# Editing an antibody Fv against a Bdellovibrio DUF4440 domain-containing protein

Target, a DUF4440 domain-containing protein from Bdellovibrio: MNAPNKEEILNLENRYWDAMKTKDVEAAVSLTKFPCTVTGPDGVRSIDEEQYRQMMSSMTSTDHFKDIEINEPQFTVLNDDAALLTYNIEVKGMKMLDVSTWVRENGKWVCAYHSENPLH

Starting Fv, numbered sequentially along each chain: VH: QVQLRESGPGLVKPSQTLSLTCTVSGDSVNKFVNKWNWIRQRPGRGLEWIGYISYDGSTVYNPSLRSRIAISLETAKNQLSLRLSSVSAADTAIYYCARTQIGLNGEWLYEHFEFWGQGTLVTVSS VL: DIQMTQSPSSLSASVGDRVTITCRASHNIITFTNWYQQKPGKAPKLLIYAADDLGSGVPSRFSGSGSRTDFTLTISSLQPEDFAAYYCQQSYSRPYTFGQGTRLEIK

Co-folded model of the target and the binder:
């Protein structure tokens, strides 16, 4: 299999955000490795598929996501089957540093790790 | 429809342990996304967050009360509890339970108390 | 601990008035501010979360604004049922803290 490229991984990240914008649970699940590690201000979580589906269903609004754009993406190839994508987003004027780790399993790319941290 | 209801003694003597129960209907206390909070409102004062317990039994307490608090889950009864030891008149308050939930991306950054119990008054008096 | 200081402590206004209540945080809390309404004998009710997001079922006359340390709750056209106490609350760091409250009285 060929090494990942930036355009390919950016397309995957944008498909994930599109799923968040529309609350498309099946699309989000199909892009996610389980268990997925998620980190943020509240700490570190290892999330299985059922927990992930519960988190999707508990979202109260998708309006926060409608204007999200991936800014200043930095792409790092780890190997033929793994890459990091680091970027900024803005939510309600709050800048965030986001990191995603994408891995290829059985010919399919899935996100194994996602981090969001506010920037001041 | 999620409903929370606090119950417990209305009167507690000084130096004893205050014990409250919050009964949950329309949701599960051990559901991954749920955090179960205790909040109190003392006479003439605003609201004070006491702490929460997560689905897995892990707790976070307000440092001002940490040495006297125990929050626990009773999953078989779909309940959470608060124990506050060594009470004094300063612990007289209306006690509320409230749910917060964790979400994905951005949403989990905006914790808020959407569902509250009706509150129960606890008076600490000899 | 992050202190939340509300202003004013109380105010009187007439039906139809525009009312603003402010809340100042002792630290930069970005947009991690919620607003609650509490009527006598009732539990608090969420109005606004994340500084400016309207809670479920909350009338559109309520709005929130602000970031970092200064936050505002606005009622665009005061209704008789808006007589209540109002509280801001920060969710940026533990322990979560509330403002001391603002009593809104209808003339």
């Amino acid at each position: 299999m060929n090494a990942p490229n930036k355009e390919e991984i950016l397309n995957l990240e944008n498909r994930y955000w599109d799923a968040m914008k529309t609350k498309d649970v099946e699309a989000a699940v199909s892009l996610t490795k389980f268990p997925c590690t998620v980190t943020g201000p509240d700490g570190v979580r290892s999330i299985d598929e059922e927990q992930y589906r519960q988190m999707m269903s508990s979202m109260t609004s998708t309006d926060h996501f409608k204007d999200i754009e991936i800014n200043e993406p930095q792409f790092t190839v780890l190997n033929d089957d793994a890459a990091l994508l680091t970027y900024n987003i803005e939510v309600k004027g709050m800048k965030m540093l986001d990191v995603s780790t994408w891995v290829r399993e059985n010919g399919k790319w899935v996100c194994a790790y996602h981090s969001e941290n506010p920037l001041h | 429809q999620v409903q929370l209801r606090e119950s417990g003694p209305g009167l507690v003597k000084p130096s004893q342990t205050l014990s409250l129960t919050c009964t949950v209907s329309g949701d599960s206390v051990n559901k991954f996304v749920n955090k179960w909070n205790w909040i109190r409102q003392r006479p003439g004062r605003g609201l004070e967050w006491i702490g929460y317990i997560s689905y897995d039994g892990s707790t976070v307490y307000n440092p001002s009360l940490r040495s006297r608090i125990a929050i626990s889950l009773e999953t078989a009864k779909n309940q959470l509890s608060l124990r506050l030891s060594s009470v004094s008149a300063a612990d007289t308050a209306i006690y509320y339970c409230a749910r917060t939930q964790i979400g994905l991306n951005g949403e989990w950054l905006y914790e808020h108390f959407e569902f509250w119990g009706q509150g129960t008054l606890v008076t600490v008096s000899s | 601990d992050i202190q939340m200081t509300q202003s004013p402590s109380s105010l009187s206004a007439s039906v139809g008035d525009r009312v603003t209540i402010t809340c100042r945080a002792s630290h930069n809390i970005i947009t991690f501010t919620n607003w609650y309404q509490q009527k006598p004998g009732k539990a608090p009710k969420l109005l606004i979360y994340a500084a400016d997001d309207l809670g479920s079922g909350v009338p559109s006359r309520f709005s929130g604004s602000g970031s970092r340390t200064d936050f505002t709750l606005t009622i665009s056209s005061l209704q008789p049922e808006d007589f209540a106490a109002y509280y801001c609350q920060q969710s940026y760091s533990r322990p979560y803290t509330f403002g001391q409250g603002t009593r809104l009285e209808i003339k």

All structures and binding outcomes here are computed predictions, not measurements.

## Trial 1: VH His112Thr + VL Asp53Glu

VH His112 grazes target Thr60, while VL Asp53 forms a hydrogen bond with target His64 and a salt bridge with Lys92. Relative to the starting design, these edits do not appreciably alter the predicted association, and neither is kept. VL Glu53 loses the hydrogen bond but retains the salt bridge, suggesting that either acid can serve here.

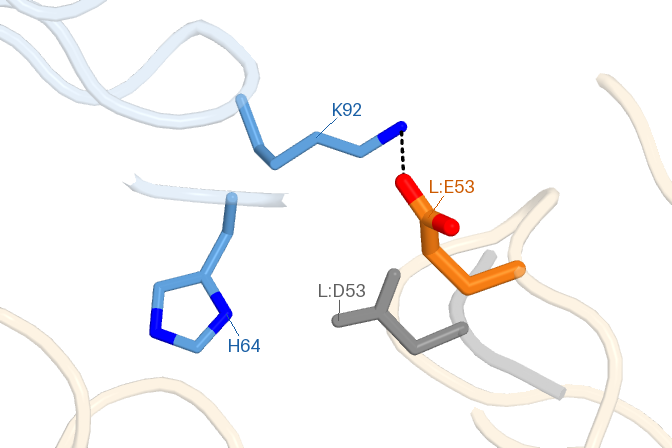
VL Asp53Glu, with the old side chain gray, the new one orange, and target His64 and Lys92 blue. Throughout, dashed lines are the polar contacts of just the one model drawn; the discussion ignores those that don't recur across predictions.

## Trial 2: VH Ser54Ile + VL Thr31Pro

VH Ser54 has no lasting contact with the target, and VL Thr31 only brushes target Lys92. The variant shows a gain in computed affinity and becomes the working design. VL Pro31 rests against target Lys92 and Met94, while VH Ile54 finds no partner. The nonpolar proline ring plausibly suits these long side chains, though neither edit is tested alone.

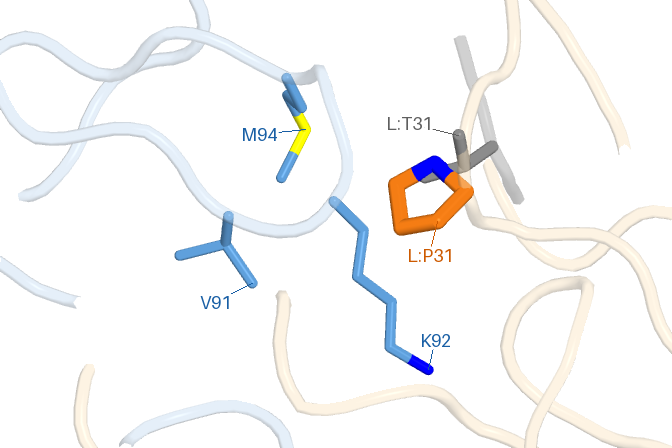
VL Thr31Pro beside target Val91, Lys92 and Met94.

## Trial 3: VH Phe32Trp

VH Phe32, in CDR-H1, lies against target Gln51 and Met55. With tryptophan there, modelled binding comes out worse than in the working design, and the edit is dropped. The indole also reaches target Ile47 and Gln54 and hydrogen-bonds to the Gln51 backbone. These added contacts do not explain the loss.

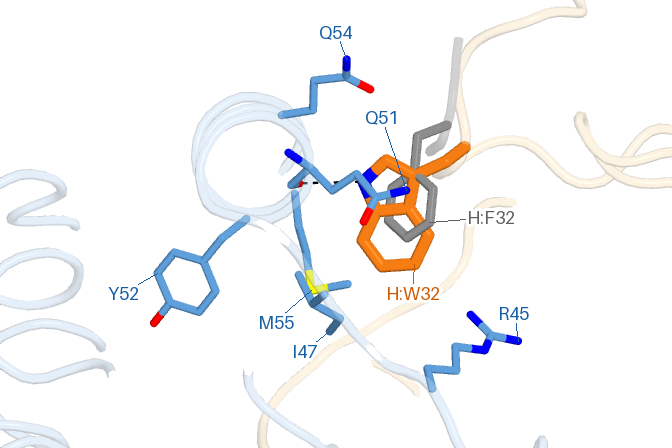
VH Phe32Trp with target Ile47, Gln51, Gln54 and Met55.

## Trial 4: VL Asn28Tyr + VL Ala50Glu

VL Asn28 skims target His120; VL Ala50 leans on target Lys92 and makes a backbone hydrogen bond to it. Against the working design, the pair is predicted to leave binding about the same, and is not kept. VL Glu50 adds a salt bridge to target Lys92 and a hydrogen bond to His64, while VL Tyr28 stays peripheral. The cost of stripping water from the carboxylate may offset its new bonds.

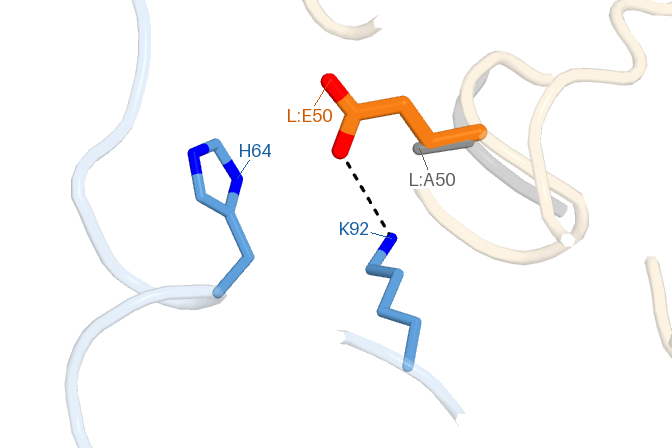
VL Ala50Glu beside target His64 and Lys92.

## Trial 5: VH Gly106Thr

VH Gly106, in CDR-H3, makes no persistent target contact in the working design. Threonine strengthens the predicted association and is carried forward. It packs against target Val91 and makes a backbone hydrogen bond to Glu116, while neighbouring VH Glu107 gains contacts with target His64 and Phe65. The small branched side chain probably fills vacant space and may steady the loop.

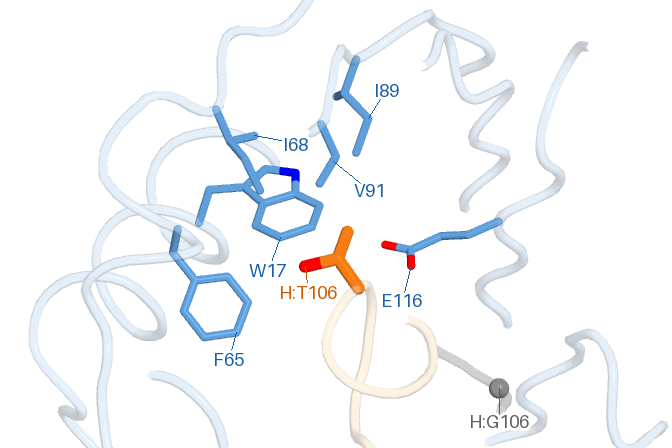
VH Gly106Thr, with the old binder overlaid on the new pose, near target Phe65, Val91 and Glu116.

## Trial 6: VH Phe32Tyr + VH Leu109Ile

VH Phe32 meets target Gln51 and Met55, with a backbone hydrogen bond to Gln54. VH Leu109 covers target Val91, Met94 and Met96. The variant gains predicted affinity, and both edits enter the working design. VH Tyr32 keeps the same partners, VH Ile109 gives up target Met96, and VH Trp108 now packs against target Glu116. A subtly better loop fit is possible, but the credit cannot be assigned to either edit.

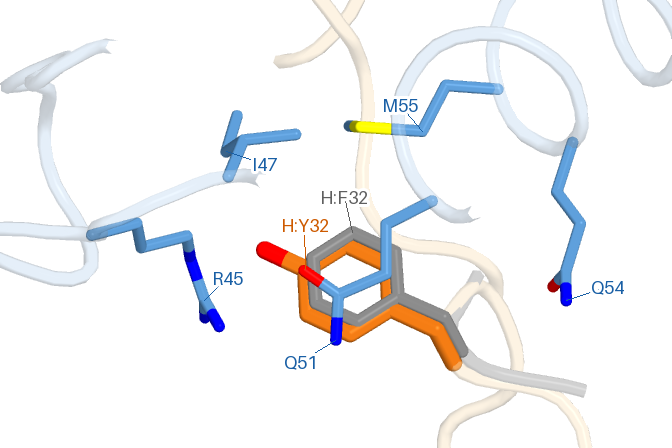
VH Phe32Tyr with target Gln51, Gln54 and Met55.

## Trial 7: VH Tyr110Trp

VH Tyr110, in CDR-H3, rests on target His64 and Lys92. Compared with the working design, the tryptophan variant is modelled to bind far worse and is discarded. The larger ring reaches target Val91, but VH Trp108 loses target Met94 and Met96, and VH Leu104 loses target Met20. The extra bulk seems to unseat other parts of the loop.

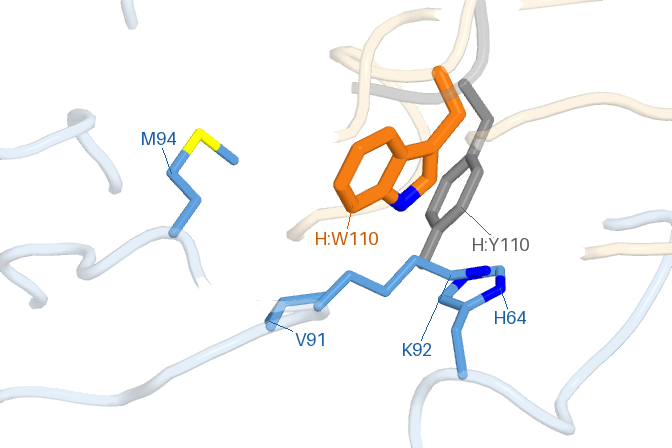
VH Tyr110Trp among target His64, Val91, Lys92 and Met94.

## Trial 8: VH Tyr52Arg + VH Glu107Ile

VH Tyr52 scarcely reaches target Asp42. VH Glu107 lies along target Met59, His64 and Phe65, hydrogen-bonding to the histidine. The pair is predicted to make a far poorer binder, so the working design stands. VH Arg52 finds no stable partner, and VH Ile107 touches only target Val91. Loss of the glutamate's contacts is a likely cause, although the arginine may contribute.

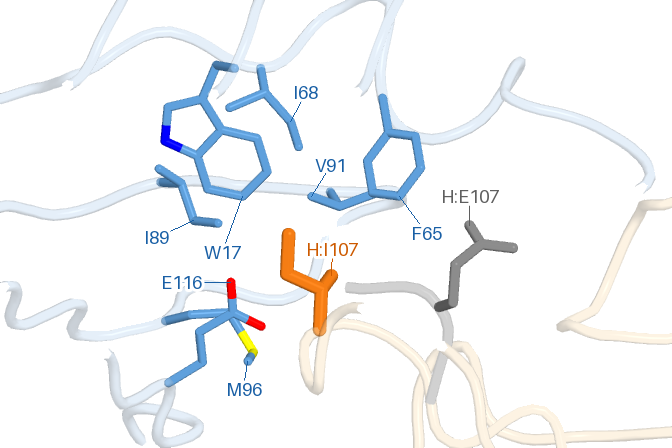
VH Glu107Ile, with the old binder overlaid on the new pose, near target Phe65, Val91 and Met96.

## Trial 9: VL Ala50Asp

VL Ala50, in CDR-L2, holds target Lys92 through packing and a backbone hydrogen bond. Relative to the working design, aspartate greatly weakens the predicted association and is rejected. Both contacts survive, but no salt bridge forms, and VH Trp108 loses target Met94 and Met96. Being shorter than the glutamate of trial 4, aspartate may bring a charge into the interface without reaching a partner.

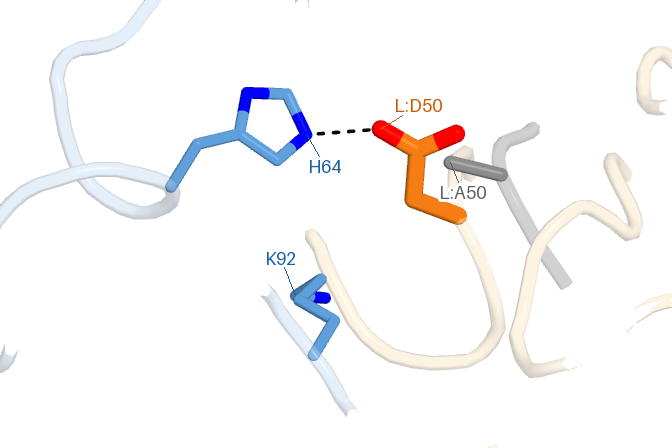
VL Ala50Asp beside target His64 and Lys92.

## Trial 10: VH Ile102Pro + VL Phe32Tyr

VH Ile102 contacts target Arg45 and Met55, and VL Phe32 sits against target Met94. The variant shows a large loss in computed affinity and is set aside. VL Tyr32 retains its contact, whereas VH Pro102 hardly meets the target. Proline may both remove packing and distort CDR-H3, though its effect is not isolated.

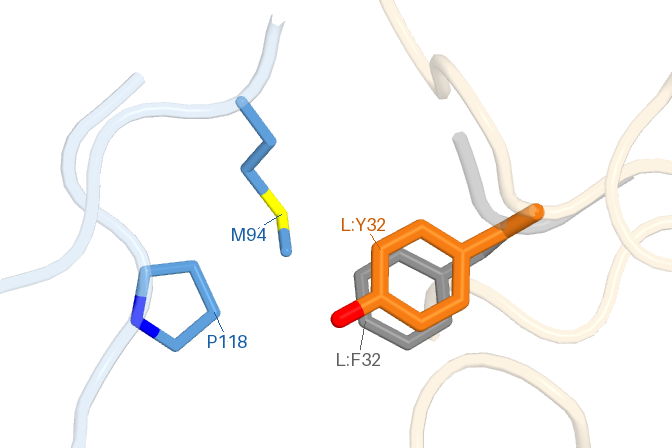
VL Phe32Tyr with target Met94 and Pro118.

## Trial 11: VH Gln101Arg + VH Trp108Val

VH Gln101 grazes target Ser58. VH Trp108 spans target Pro41, Met94, Met96, Glu116 and Pro118, and hydrogen-bonds to Glu116. Modelled binding comes out far worse than in the working design, and neither edit stays. VH Arg101 remains marginal, and VH Val108 merely brushes target Pro41, which points to the missing indole as the likelier cause.

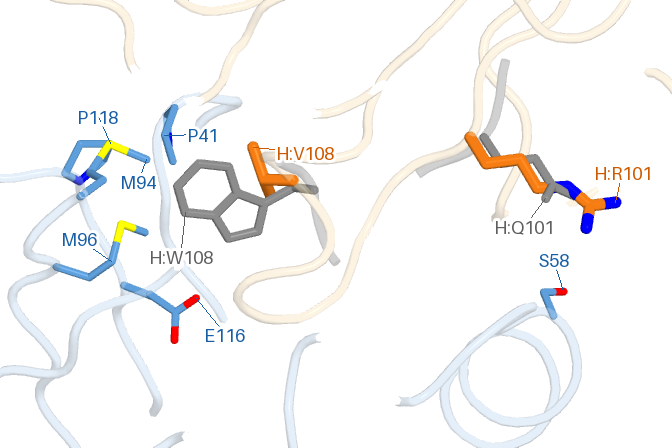
VH Gln101Arg + VH Trp108Val with target Pro41, Ser58, Met94, Met96 and Glu116.

## Trial 12: VH Trp108Val

VH Trp108, which stretches from target Pro41 to Met94, Met96 and Glu116, is now replaced alone. Against the working design, the edit is predicted to leave a far poorer binder, and it is dropped. Valine again makes only glancing contact, and VH Ile102, Glu107 and Tyr110 also lose interactions. This edit thus suffices for a large loss, probably because valine cannot cover the same surface or supply the hydrogen bond.

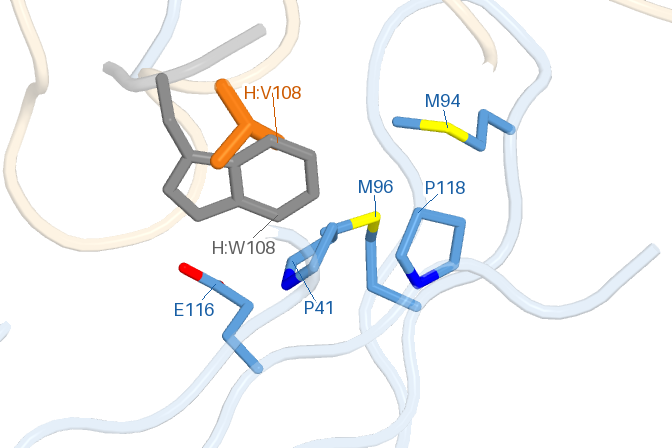
VH Trp108Val among target Pro41, Met94, Met96, Glu116 and Pro118.

## Trial 13: VH Tyr110Asp

The ring of VH Tyr110 lies against target His64 and Lys92. Aspartate sharply weakens the predicted association, and the working design keeps tyrosine. VH Asp110 only skims target His64, and VH Glu107 parts from target Met59 and His64. Together with trial 7, this suggests a site that needs a ring's packing surface but tolerates little extra bulk.

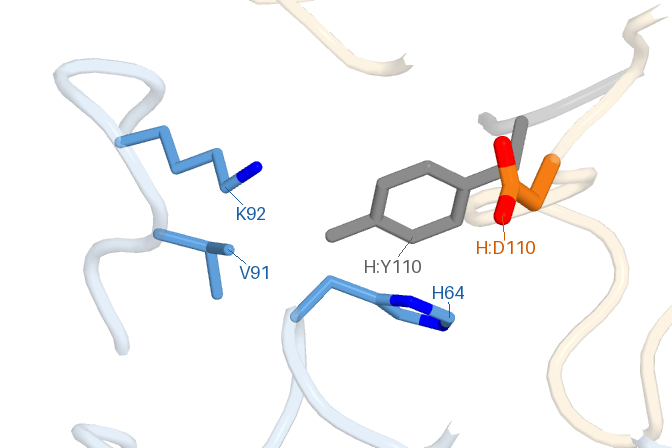
VH Tyr110Asp beside target His64, Val91 and Lys92.

## Trial 14: VH Trp108Tyr + VH Tyr110Phe

VH Trp108 covers the patch around target Met94, Met96 and Glu116, while VH Tyr110 meets target His64 and Lys92. The variant suffers a large loss in predicted affinity and is not adopted. VH Phe110 keeps both partners and adds target Met94, but VH Tyr108 only just reaches target Glu116. A smaller aromatic ring appears unable to replace the indole, although losing the hydroxyl at VH position 110 may also matter.

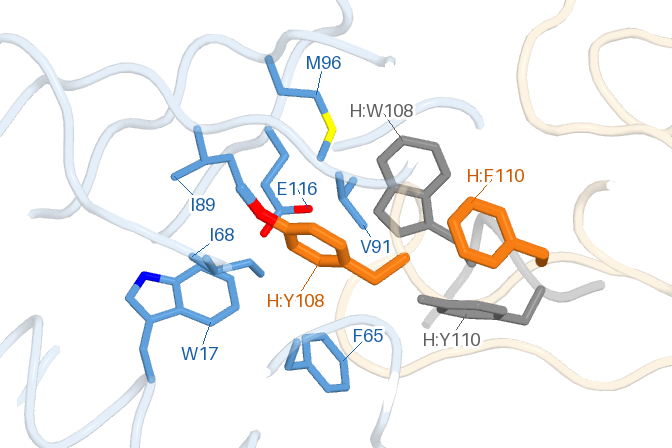
VH Trp108Tyr + VH Tyr110Phe, with the old binder overlaid on the new pose, near target Val91, Met96 and Glu116.

## The final design

The best design is that of trial 6, carrying VH Phe32Tyr + VH Ser54Ile + VH Gly106Thr + VH Leu109Ile + VL Thr31Pro. It is predicted to bind far better than the starting Fv, and its interface is modelled with confidence.

Final sequence: VH: QVQLRESGPGLVKPSQTLSLTCTVSGDSVNKYVNKWNWIRQRPGRGLEWIGYIIYDGSTVYNPSLRSRIAISLETAKNQLSLRLSSVSAADTAIYYCARTQIGLNTEWIYEHFEFWGQGTLVTVSS VL: DIQMTQSPSSLSASVGDRVTITCRASHNIIPFTNWYQQKPGKAPKLLIYAADDLGSGVPSRFSGSGSRTDFTLTISSLQPEDFAAYYCQQSYSRPYTFGQGTRLEIK

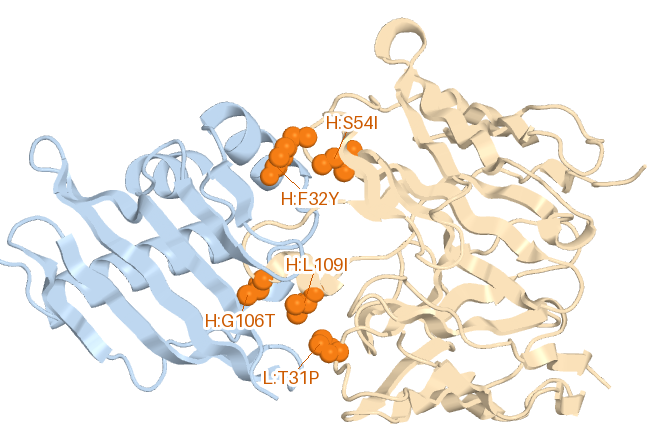
The whole final complex, with the target pale blue, the binder pale orange and the side chains that differ from the start as orange spheres.

## What this target wants from a binder

The predictions favor an interface carried by CDR-H3. The clearest preferences are tryptophan at VH 108, spread over target Met94 and Met96 and bonded to Glu116; tyrosine at VH 110, against target His64 and Lys92; and threonine over glycine at VH 106, beside target Val91. Paired edits support, less directly, glutamate at VH 107 and aliphatic side chains at VH 102 and 109.

Around this loop, the favored design sets VH Tyr32 against target Gln51 and Met55, places VL Pro31 and Phe32 on target Met94, and pairs VL Asp52 and Asp53 with target Lys92.

The predictions disfavor shrinking VH Trp108, tryptophan at VH 32 or 110, aspartate at VH 110 or VL 50, and probably proline at VH 102. Extra local contacts are an unreliable guide: several of the poorest variants leave VH Trp108 unedited yet loosen its hold on the target's methionines.